The starting design was a 117-residue nanobody (VHH) against a Roadblock/LAMTOR2 domain-containing protein from Cyanobacteriota. All structures and binding outcomes described here were computed, not measured.

Target: MAINTQKLGNVLQNFVSITSNVQGAAMVTTDGLPLASCLPGSMDEERVSAMSAAMLSLGERIGRELGRGEMDRVYIHGQEGFSILTSCGADAVFLVLADKEAKQGVLMLEIKRALTELMLILS

Starting nanobody: EVQLVESGGGLVQPGRSLTLSCAASGSTVSSNTMGWYRQAPGKQRELVAAINRWVDGEADSVKGRFTISRDNAKNSIYLQMNSLRPEDTALYYCARIGLIKRGATYWGQGTQVTVSS

Here is the predicted structure of the unmutated complex.
């Protein structure tokens, strides 16, 4: 199947636009290849993608080595907001950048809704 | 080797319901993205629904009428089809989906669903 990167980009743009407290989003392969993004203009897509893939790799290793199972999500909780990486199948991750006012429970529901759309496009 | 065996197809009247089943072997349904596709005569194969560990969803053309589900203990996925219409007539395939271009998609043999008066 061919990947429709335009549709992926449209989902990300809509997600960032309609979801409160979300500042950016990206779909990245486990190898660090950006499939689509909607990021603040000051951010380098390729660099963000590479960092996302590296964090996924470490999270997977920690999960495996410490008996926590397959990785679902990584949260980086900073003083200015959250970086959330959610696994999307075996070979992609969904990065979400949220400000510090985001309510995690609500944000996770919106992330799941976006993941459903992204999964269907990737399928 | 991945094997996918569909069952549950048949002839039904419009407005009725049908449940398709897909038993998998050689691959764990809970660890993979699984889906249902369909192909009507003269049409391209199209995604109907997909499910992975975190989420599930249905294509717009069937949303609200069809529901995908999984039973990890039976290593199986299902498609509940309600309010069937003649345009749902197709050969329905279970798939273990390769999401990124490197991954291979594995297909079952298909089960025929025919909706007619």
């Amino acid at each position: 199947m061919a990947i429709n990167t335009q549709k992926l980009g449209n989902v990300l743009q809509n997600f960032v636009s309609i979801t409160s407290n979300v500042q950016g989003a990206a779909m990245v392969t486990t190898d660090g290849l950006p499939l689509a993004s909607c990021l603040p203009g000051s951010m380098d897509e390729e660099r963000v993608s590479a960092m996302s893939a590296a964090m996924l790799s470490l999270g997977e290793r920690i999960g495996r080595e410490l008996g926590r199972g397959e990785m679902d999500r990584v949260y980086i909780h900073g003083q200015e907001g959250f970086s959330i990486l959610t696994s999307c199948g075996a070979d992609a991750v969904f990065l979400v950048l949220a400000d510090k006012e985001a309510k995690q429970g609500v944000l996770m529901l919106e992330i799941k809704r976006a993941l459903t759309e992204l999964m269907l496009i990737l399928s | 080797e991945v094997q996918l065996v569909e069952s549950g197809g048949g002839l039904v009247q419009p407005g009725r319901s049908l449940t398709l089943s897909c038993a998998a072997s050689g691959s764990t349904v809970s660890s993979n993205t699984m889906g249902w596709y369909r192909q009507a005569p003269g049409k391209q194969r199209e995604l109907v629904a997909a499910i992975n560990r975190w989420v599930d969803g249905e294509a717009d053309s069937v949303k609200g009428r069809f529901t995908i589900s999984r039973d990890n203990a039976k290593n199986s996925i299902y498609l509940q089809m309600n309010s069937l219409r003649p345009e749902d007539t197709a050969l329905y395939y279970c798939a273990r989906i390769g999401l990124i271009k490197r991954g291979a998609t594995y297909w079952g043999q298909g089960t025929q669903v025919t909706v007619s008066s």

Numbering is sequential along each chain and follows no antibody scheme. In the starting model, binder T33, A50 and N52 gathered around M119 on a target helix, and binder V55 lay against target K112, L115, T116 and M119. Framework L47 met target L120 and S123. In CDR2, R53 formed salt bridges with target E70 and D72, while in CDR3, I97 touched target S123, L99 touched target L122, and I100 reached target I3, L35 and D91.

## Mutant 1: N52I/W54Y/I100R

Checked in silico, N52I/W54Y/I100R looked like a large downgrade. Binder N52 had rested on target M119, W54 on target D72 and S87, and I100 on target I3, L35 and D91. The mutant had no reliable pose, so the loss could not be traced to any one mutation. The start remained the working design.

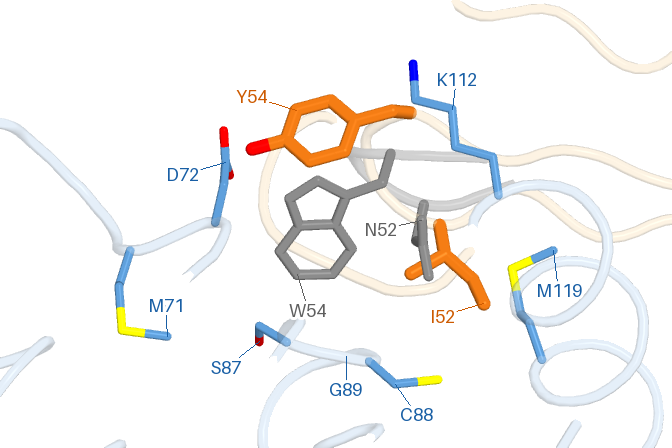
W54Y and N52I laid onto the earlier pose near target D72, S87 and M119, with old side chains gray, new ones orange and target residues blue. Here and below, any dashes link polar atoms that lie close in one sampled model; only those that persist from model to model count as bonds in the text.

## Mutant 2: V55D

Relative to the working design, V55D was predicted to strongly disfavor complex formation. Valine had covered target K112, L115, T116 and M119, and with aspartate the binder could not be placed confidently. Burying a carboxylate on this largely nonpolar surface probably cost more than the nearby lysine could repay.

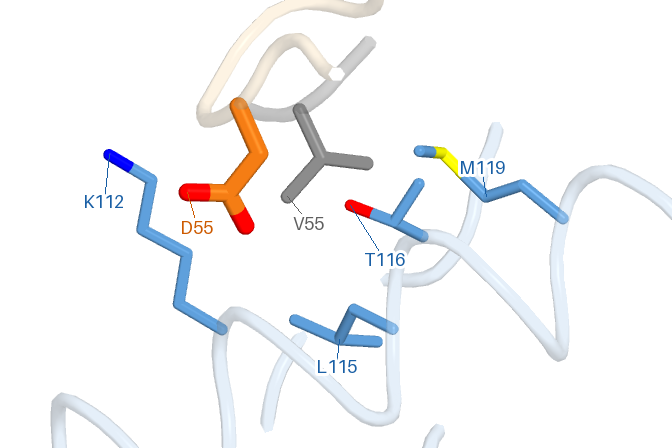
V55D beside target K112, L115, T116 and M119.

## Mutant 3: V55K

The V55K variant was a much weaker predicted binder than the working design. No dependable pose replaced valine's packing on the target helix. With both charges faring badly, the likely common cause was the loss of a compact hydrophobic side chain.

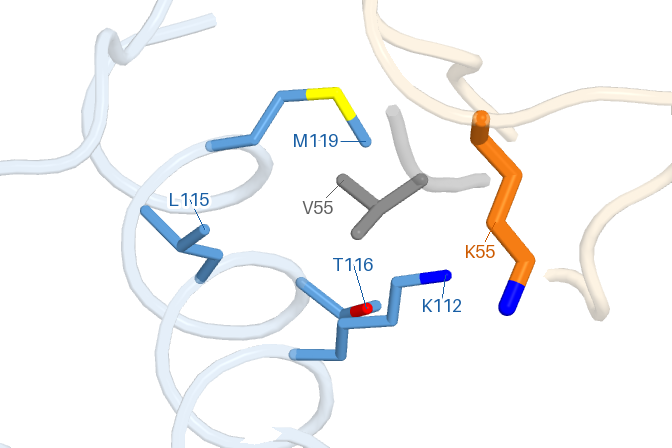
V55K laid onto the earlier pose near target K112, L115, T116 and M119.

## Mutant 4: G57M

The G57M variant showed sharply reduced binding in the model. Binder G57 had only grazed target T116, M119 and L120, and the mutant's placement was uncertain. There may have been little room for a side chain, or CDR2 may have needed glycine's backbone freedom.

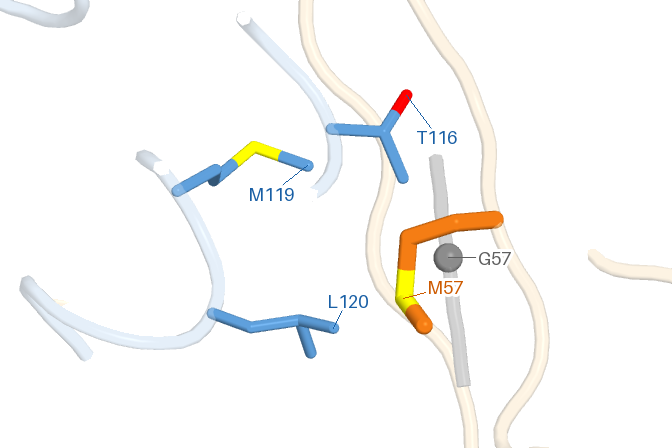
G57M beside target T116, M119 and L120.

## Mutant 5: N52V

After N52V, the binder was expected to suffer a large loss in affinity. Asparagine had packed against target M119, whereas valine gave no convincing complex. A hydrophobic residue might seem to suit methionine, but asparagine's shape or polar amide may have supported the CDR2 loop.

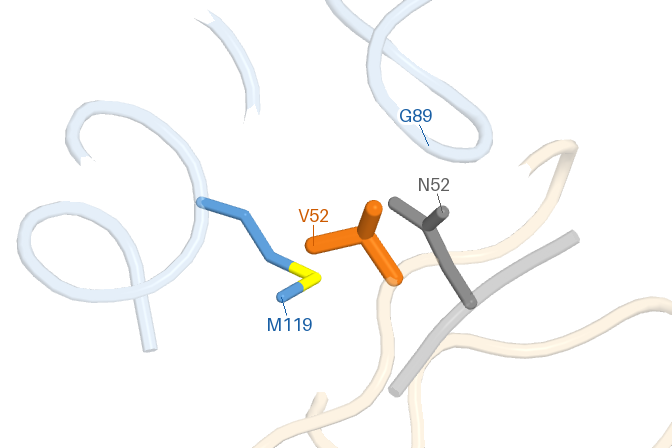
N52V laid onto the earlier pose near target G89 and M119.

## Mutant 6: G98D

In silico, G98D looked like an upgrade, and it entered the working design. Glycine had made no consistent target contact. Aspartate sat near the like-charged target D91, and binder I100 lost its backbone hydrogen bond to that residue. These contacts did not explain the gain.

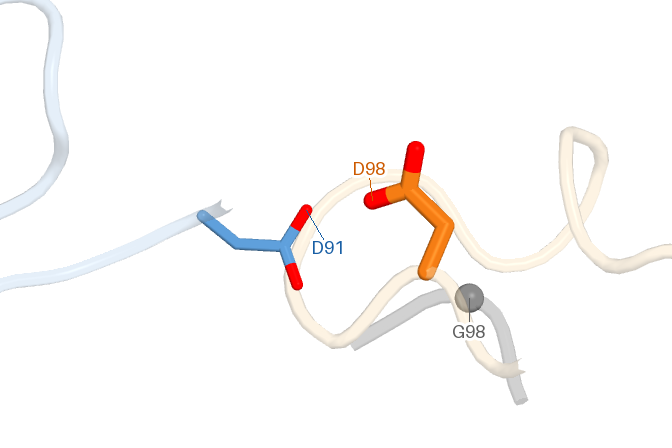
G98D beside target D91.

## Mutant 7: N32M/I51Y/V55F

Against the working design, N32M/I51Y/V55F seemed in the model to disfavor the complex heavily. Binder N32 and I51 had only brushed target A90 and M119, respectively, while V55 had sat firmly on the helix. No trustworthy pose emerged. Phenylalanine may have been too bulky there, though its effect was not isolated.

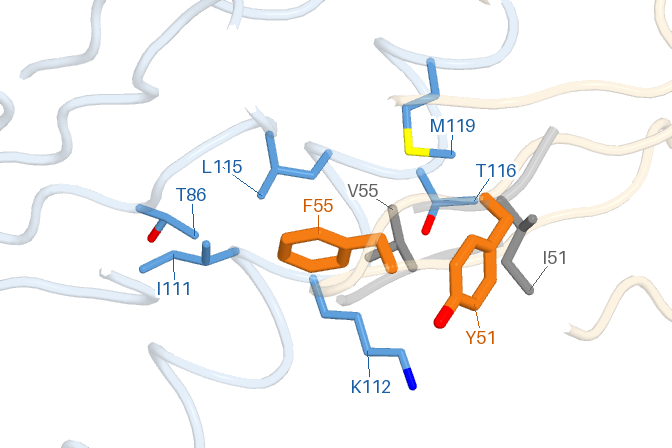
V55F and I51Y near target K112, L115, T116 and M119.

## Mutant 8: D56S/D98I/R102S

The D56S/D98I/R102S variant was a weaker predicted binder than the working design. Binder position 56 stayed in light contact with target T116 and M119, and I98 skimmed target D91. Position 102 exchanged a hydrogen bond to the target L122 backbone for packing on target M1. Binder W54 gained target R73, and I100 recovered its backbone bond to target D91, so the contacts offered no clear reason for the decline.

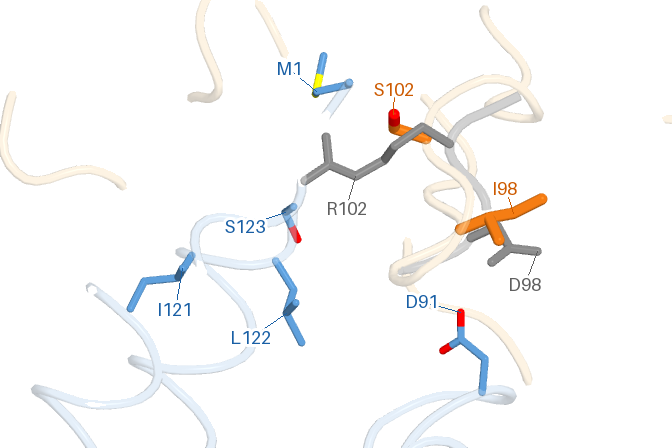
R102S and D98I near target M1, D91 and L122.

## Mutant 9: N52I/W54H/L99I

The N52I/W54H/L99I variant showed greatly reduced computed binding. Binder N52 had contacted target M119, W54 target D72 and T86, and L99 target D91, L122 and S123. The new interface could not be resolved. Isoleucine at 52 echoed the branched valine tried earlier, but any of the mutations could have contributed.

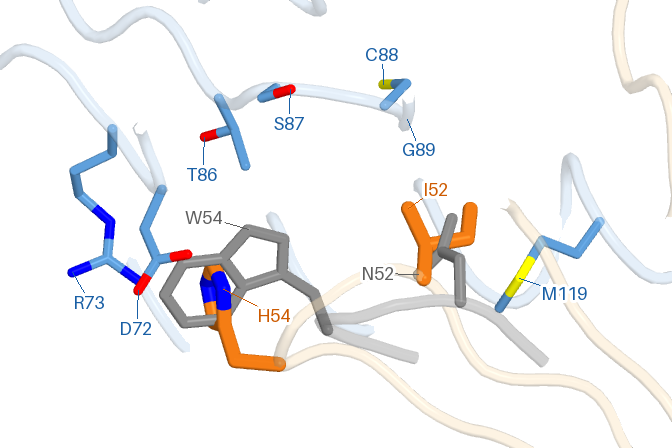
W54H and N52I near target D72, T86 and M119.

## Mutant 10: G57A

After G57A, predicted affinity fell far below that of the working design. Where glycine had made glancing contact, alanine packed on target L120, and binder L47 lost its hold on that residue. Binder L99 also left target S123, while R102 gained a hydrogen bond to the target I121 backbone. Together with G57M, this suggested that even a methyl group here disturbed how the binder sat.

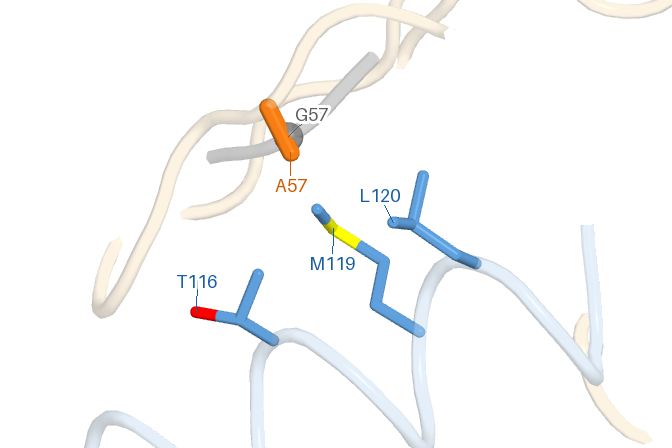
G57A beside target T116, M119 and L120.

## Mutant 11: R53N/D56S/G57A

Checked computationally, R53N/D56S/G57A looked like a severe downgrade. Binder position 53 gave up its salt bridge with target D72 for a faint contact, S56 stayed peripheral, and A57 again pressed on target L120. Binder N52 also lost target M119. The missing salt bridge plausibly mattered, but G57A alone had already caused a large drop.

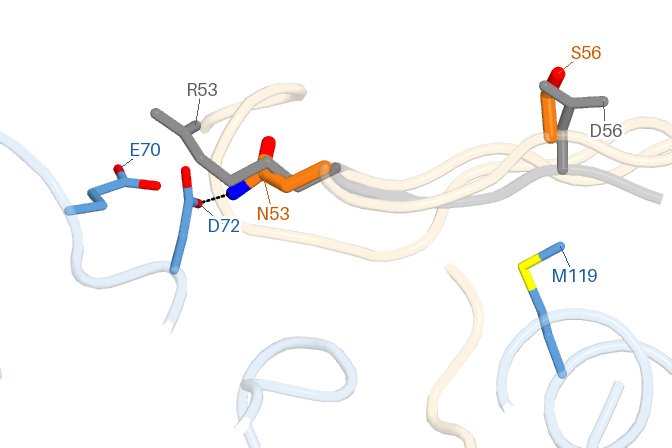
R53N and D56S near target E70, D72 and M119.

## Mutant 12: D98L

Relative to the working design, D98L was predicted to disfavor complex formation. Leucine removed the like-charge pairing with target D91 but hardly touched it. Binder I100 regained its backbone bond to that residue, L99 stopped packing on it, and W54 picked up target R73. Aspartate had now outperformed both glycine and leucine, perhaps through an effect on the shape of CDR3.

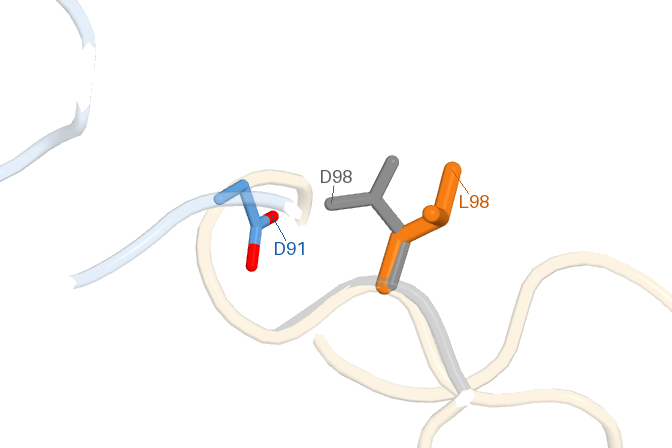
D98L beside target D91.

## Mutant 13: N52L/V55Y/I100P

The N52L/V55Y/I100P variant was modelled as a far weaker binder than the working design. Binder N52 and V55 had shared target M119, and I100 had lain against target T29, L35 and D91. No credible pose remained. Tyrosine could have crowded the helix and proline could have bent CDR3, but the effects were inseparable.

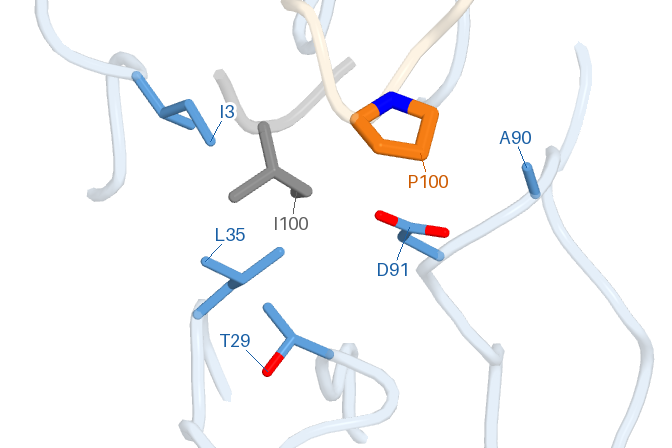
I100P near target T29, L35 and D91.

## Mutant 14: W54V/D56S/R102S

The W54V/D56S/R102S variant showed improved predicted binding and became the working design, retaining G98D. Valine kept tryptophan's contacts with target D72 and T86 with much less bulk, and binder S56 remained marginal. Binder S102 preserved the hydrogen bond to the target L122 backbone and added packing on target I3. D56S and R102S had also appeared in a losing combination, so the gain could be assigned only to the set.

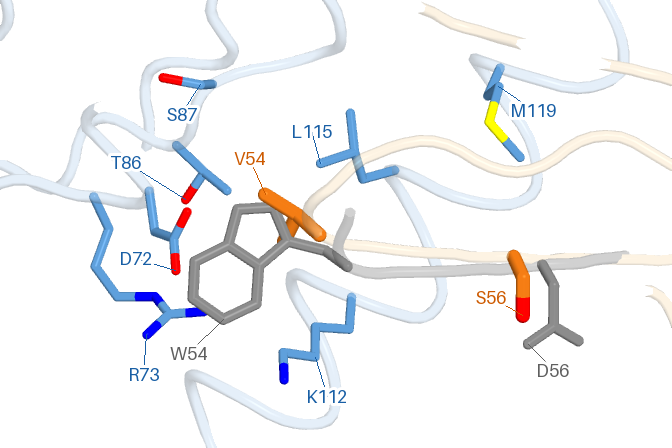
W54V and D56S near target D72, T86 and M119.

## Mutant 15: N32I/N52G/S102Y

After N32I/N52G/S102Y, a steep loss in affinity was predicted. Binder N32 had brushed target A90, N52 had packed on target G89 and M119, and S102 had engaged target I3 and L122. The mutant could not be positioned reliably. Removing the side chain at 52 and enlarging the one at 102 were both plausible causes.

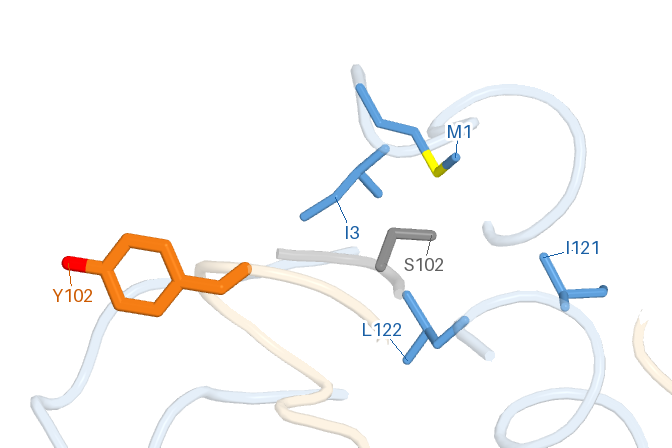
S102Y laid onto the earlier pose near target M1, I3, I121 and L122.

## Mutant 16: S56D/E58P

Examined in silico, S56D/E58P looked like an upgrade and was carried forward, restoring the original aspartate at 56. Before and after, binder position 56 only skimmed target T116 and M119, and position 58 target L120, so these contacts left the gain unexplained. Proline may have stiffened the end of CDR2, but it was not tested alone.

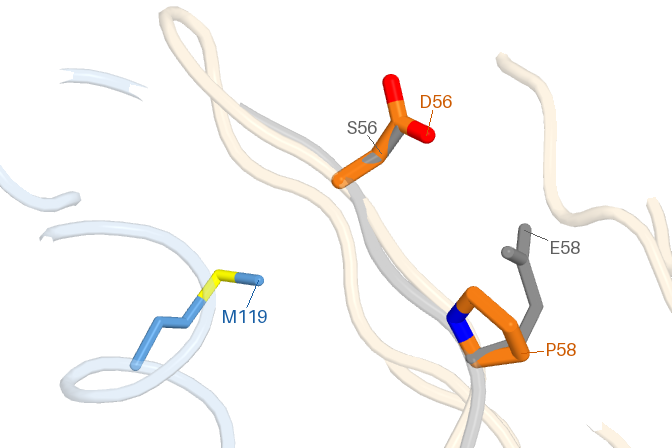
S56D and E58P with target M119.

## Mutant 17: V54T/V55K

Compared with the working design, V54T/V55K was computed to strongly disfavor the complex. Binder V54 had rested on target D72 and T86, and V55 on the helix, but the mutant had no well-defined pose. V55K had been very damaging alone, so this said little about threonine at 54.

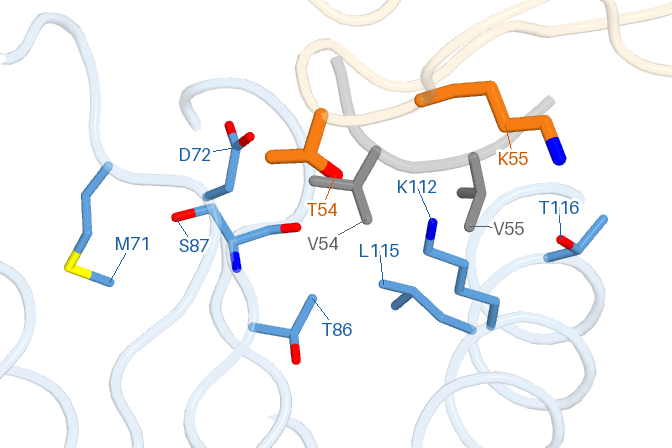
V54T and V55K laid onto the earlier pose near target D72, T86, K112 and L115.

## Mutant 18: R53D/P58Q

The R53D/P58Q variant was a much weaker predicted binder than the working design. Binder R53 had formed salt bridges with target E70 and D72 and a hydrogen bond to the target M71 backbone. Aspartate paired with target K112 instead, while Q58 stayed at the edge of target L120. Binder V54 lost target D72, and L99 lost target C88 and its backbone bond to target D91. Reversing the charge beside an acidic loop was the likelier cause, although the proline was removed too.

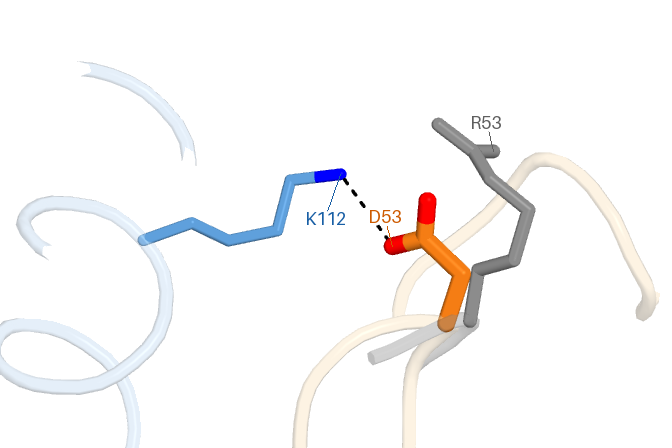
R53D near target K112, with the old binder laid onto the new pose.

## Mutant 19: D56R/D98S

After D56R/D98S, the binder was expected to lose much of its affinity, and the working design stood. Binder D56 had lightly touched target T116 and M119, and D98 had sat near target D91. Without a reliable new pose, the contacts gave no explanation, though the result agreed with earlier losses on replacing D98.

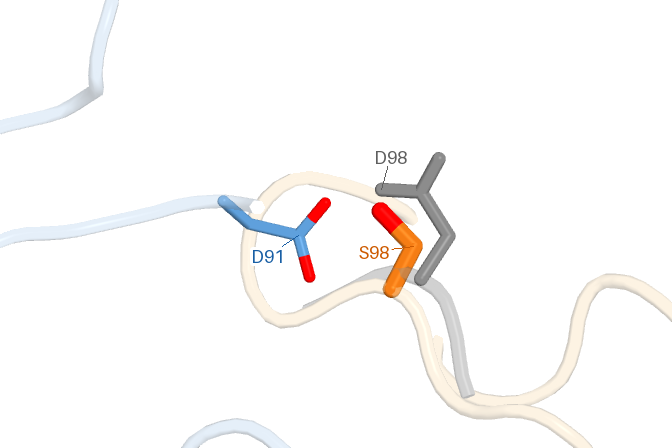
D98S laid onto the earlier pose beside target D91.

## The final design and what the target wants

The best design was mutant 16, which differed from the start by W54V/E58P/G98D/R102S. It was predicted to bind far better than the start, and its interface was modelled with confidence.

Final nanobody: EVQLVESGGGLVQPGRSLTLSCAASGSTVSSNTMGWYRQAPGKQRELVAAINRVVDGPADSVKGRFTISRDNAKNSIYLQMNSLRPEDTALYYCARIDLIKSGATYWGQGTQVTVSS

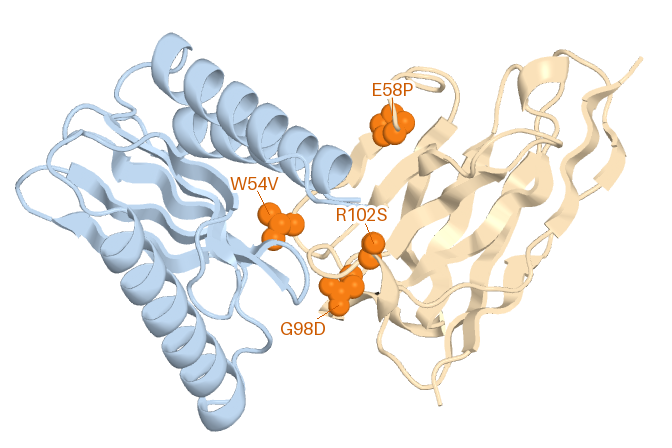
The whole final complex, with the target pale blue, the binder pale orange and side chains that differ from the start as orange spheres.

The predictions favored a close fit around the target helix bearing M119, carried by binder T33, A50, N52 and V55, with L47 on target L120 and S123. Position 55 did best with compact, nonpolar valine, 52 with asparagine and 57 with glycine. Beside the helix, the acidic target residues E70 and D72 were well matched by arginine at 53, with binder S31 adding a hydrogen bond to target E70. Valine was sufficient at 54.

In CDR3, the favored designs kept hydrophobic I97, L99 and I100 against the target's C-terminal end and the surface around target L35 and D91. They also kept aspartate at 98 despite the neighboring like charge. Binder V54, P58 and S102 were supported only as parts of combinations.

The predictions argued against a charge at 55, a side chain at 57, and the replacement of N52 or D98. On the less direct evidence of combined mutations, they also argued against an aromatic residue at 55 and against removing the positive charge at 53.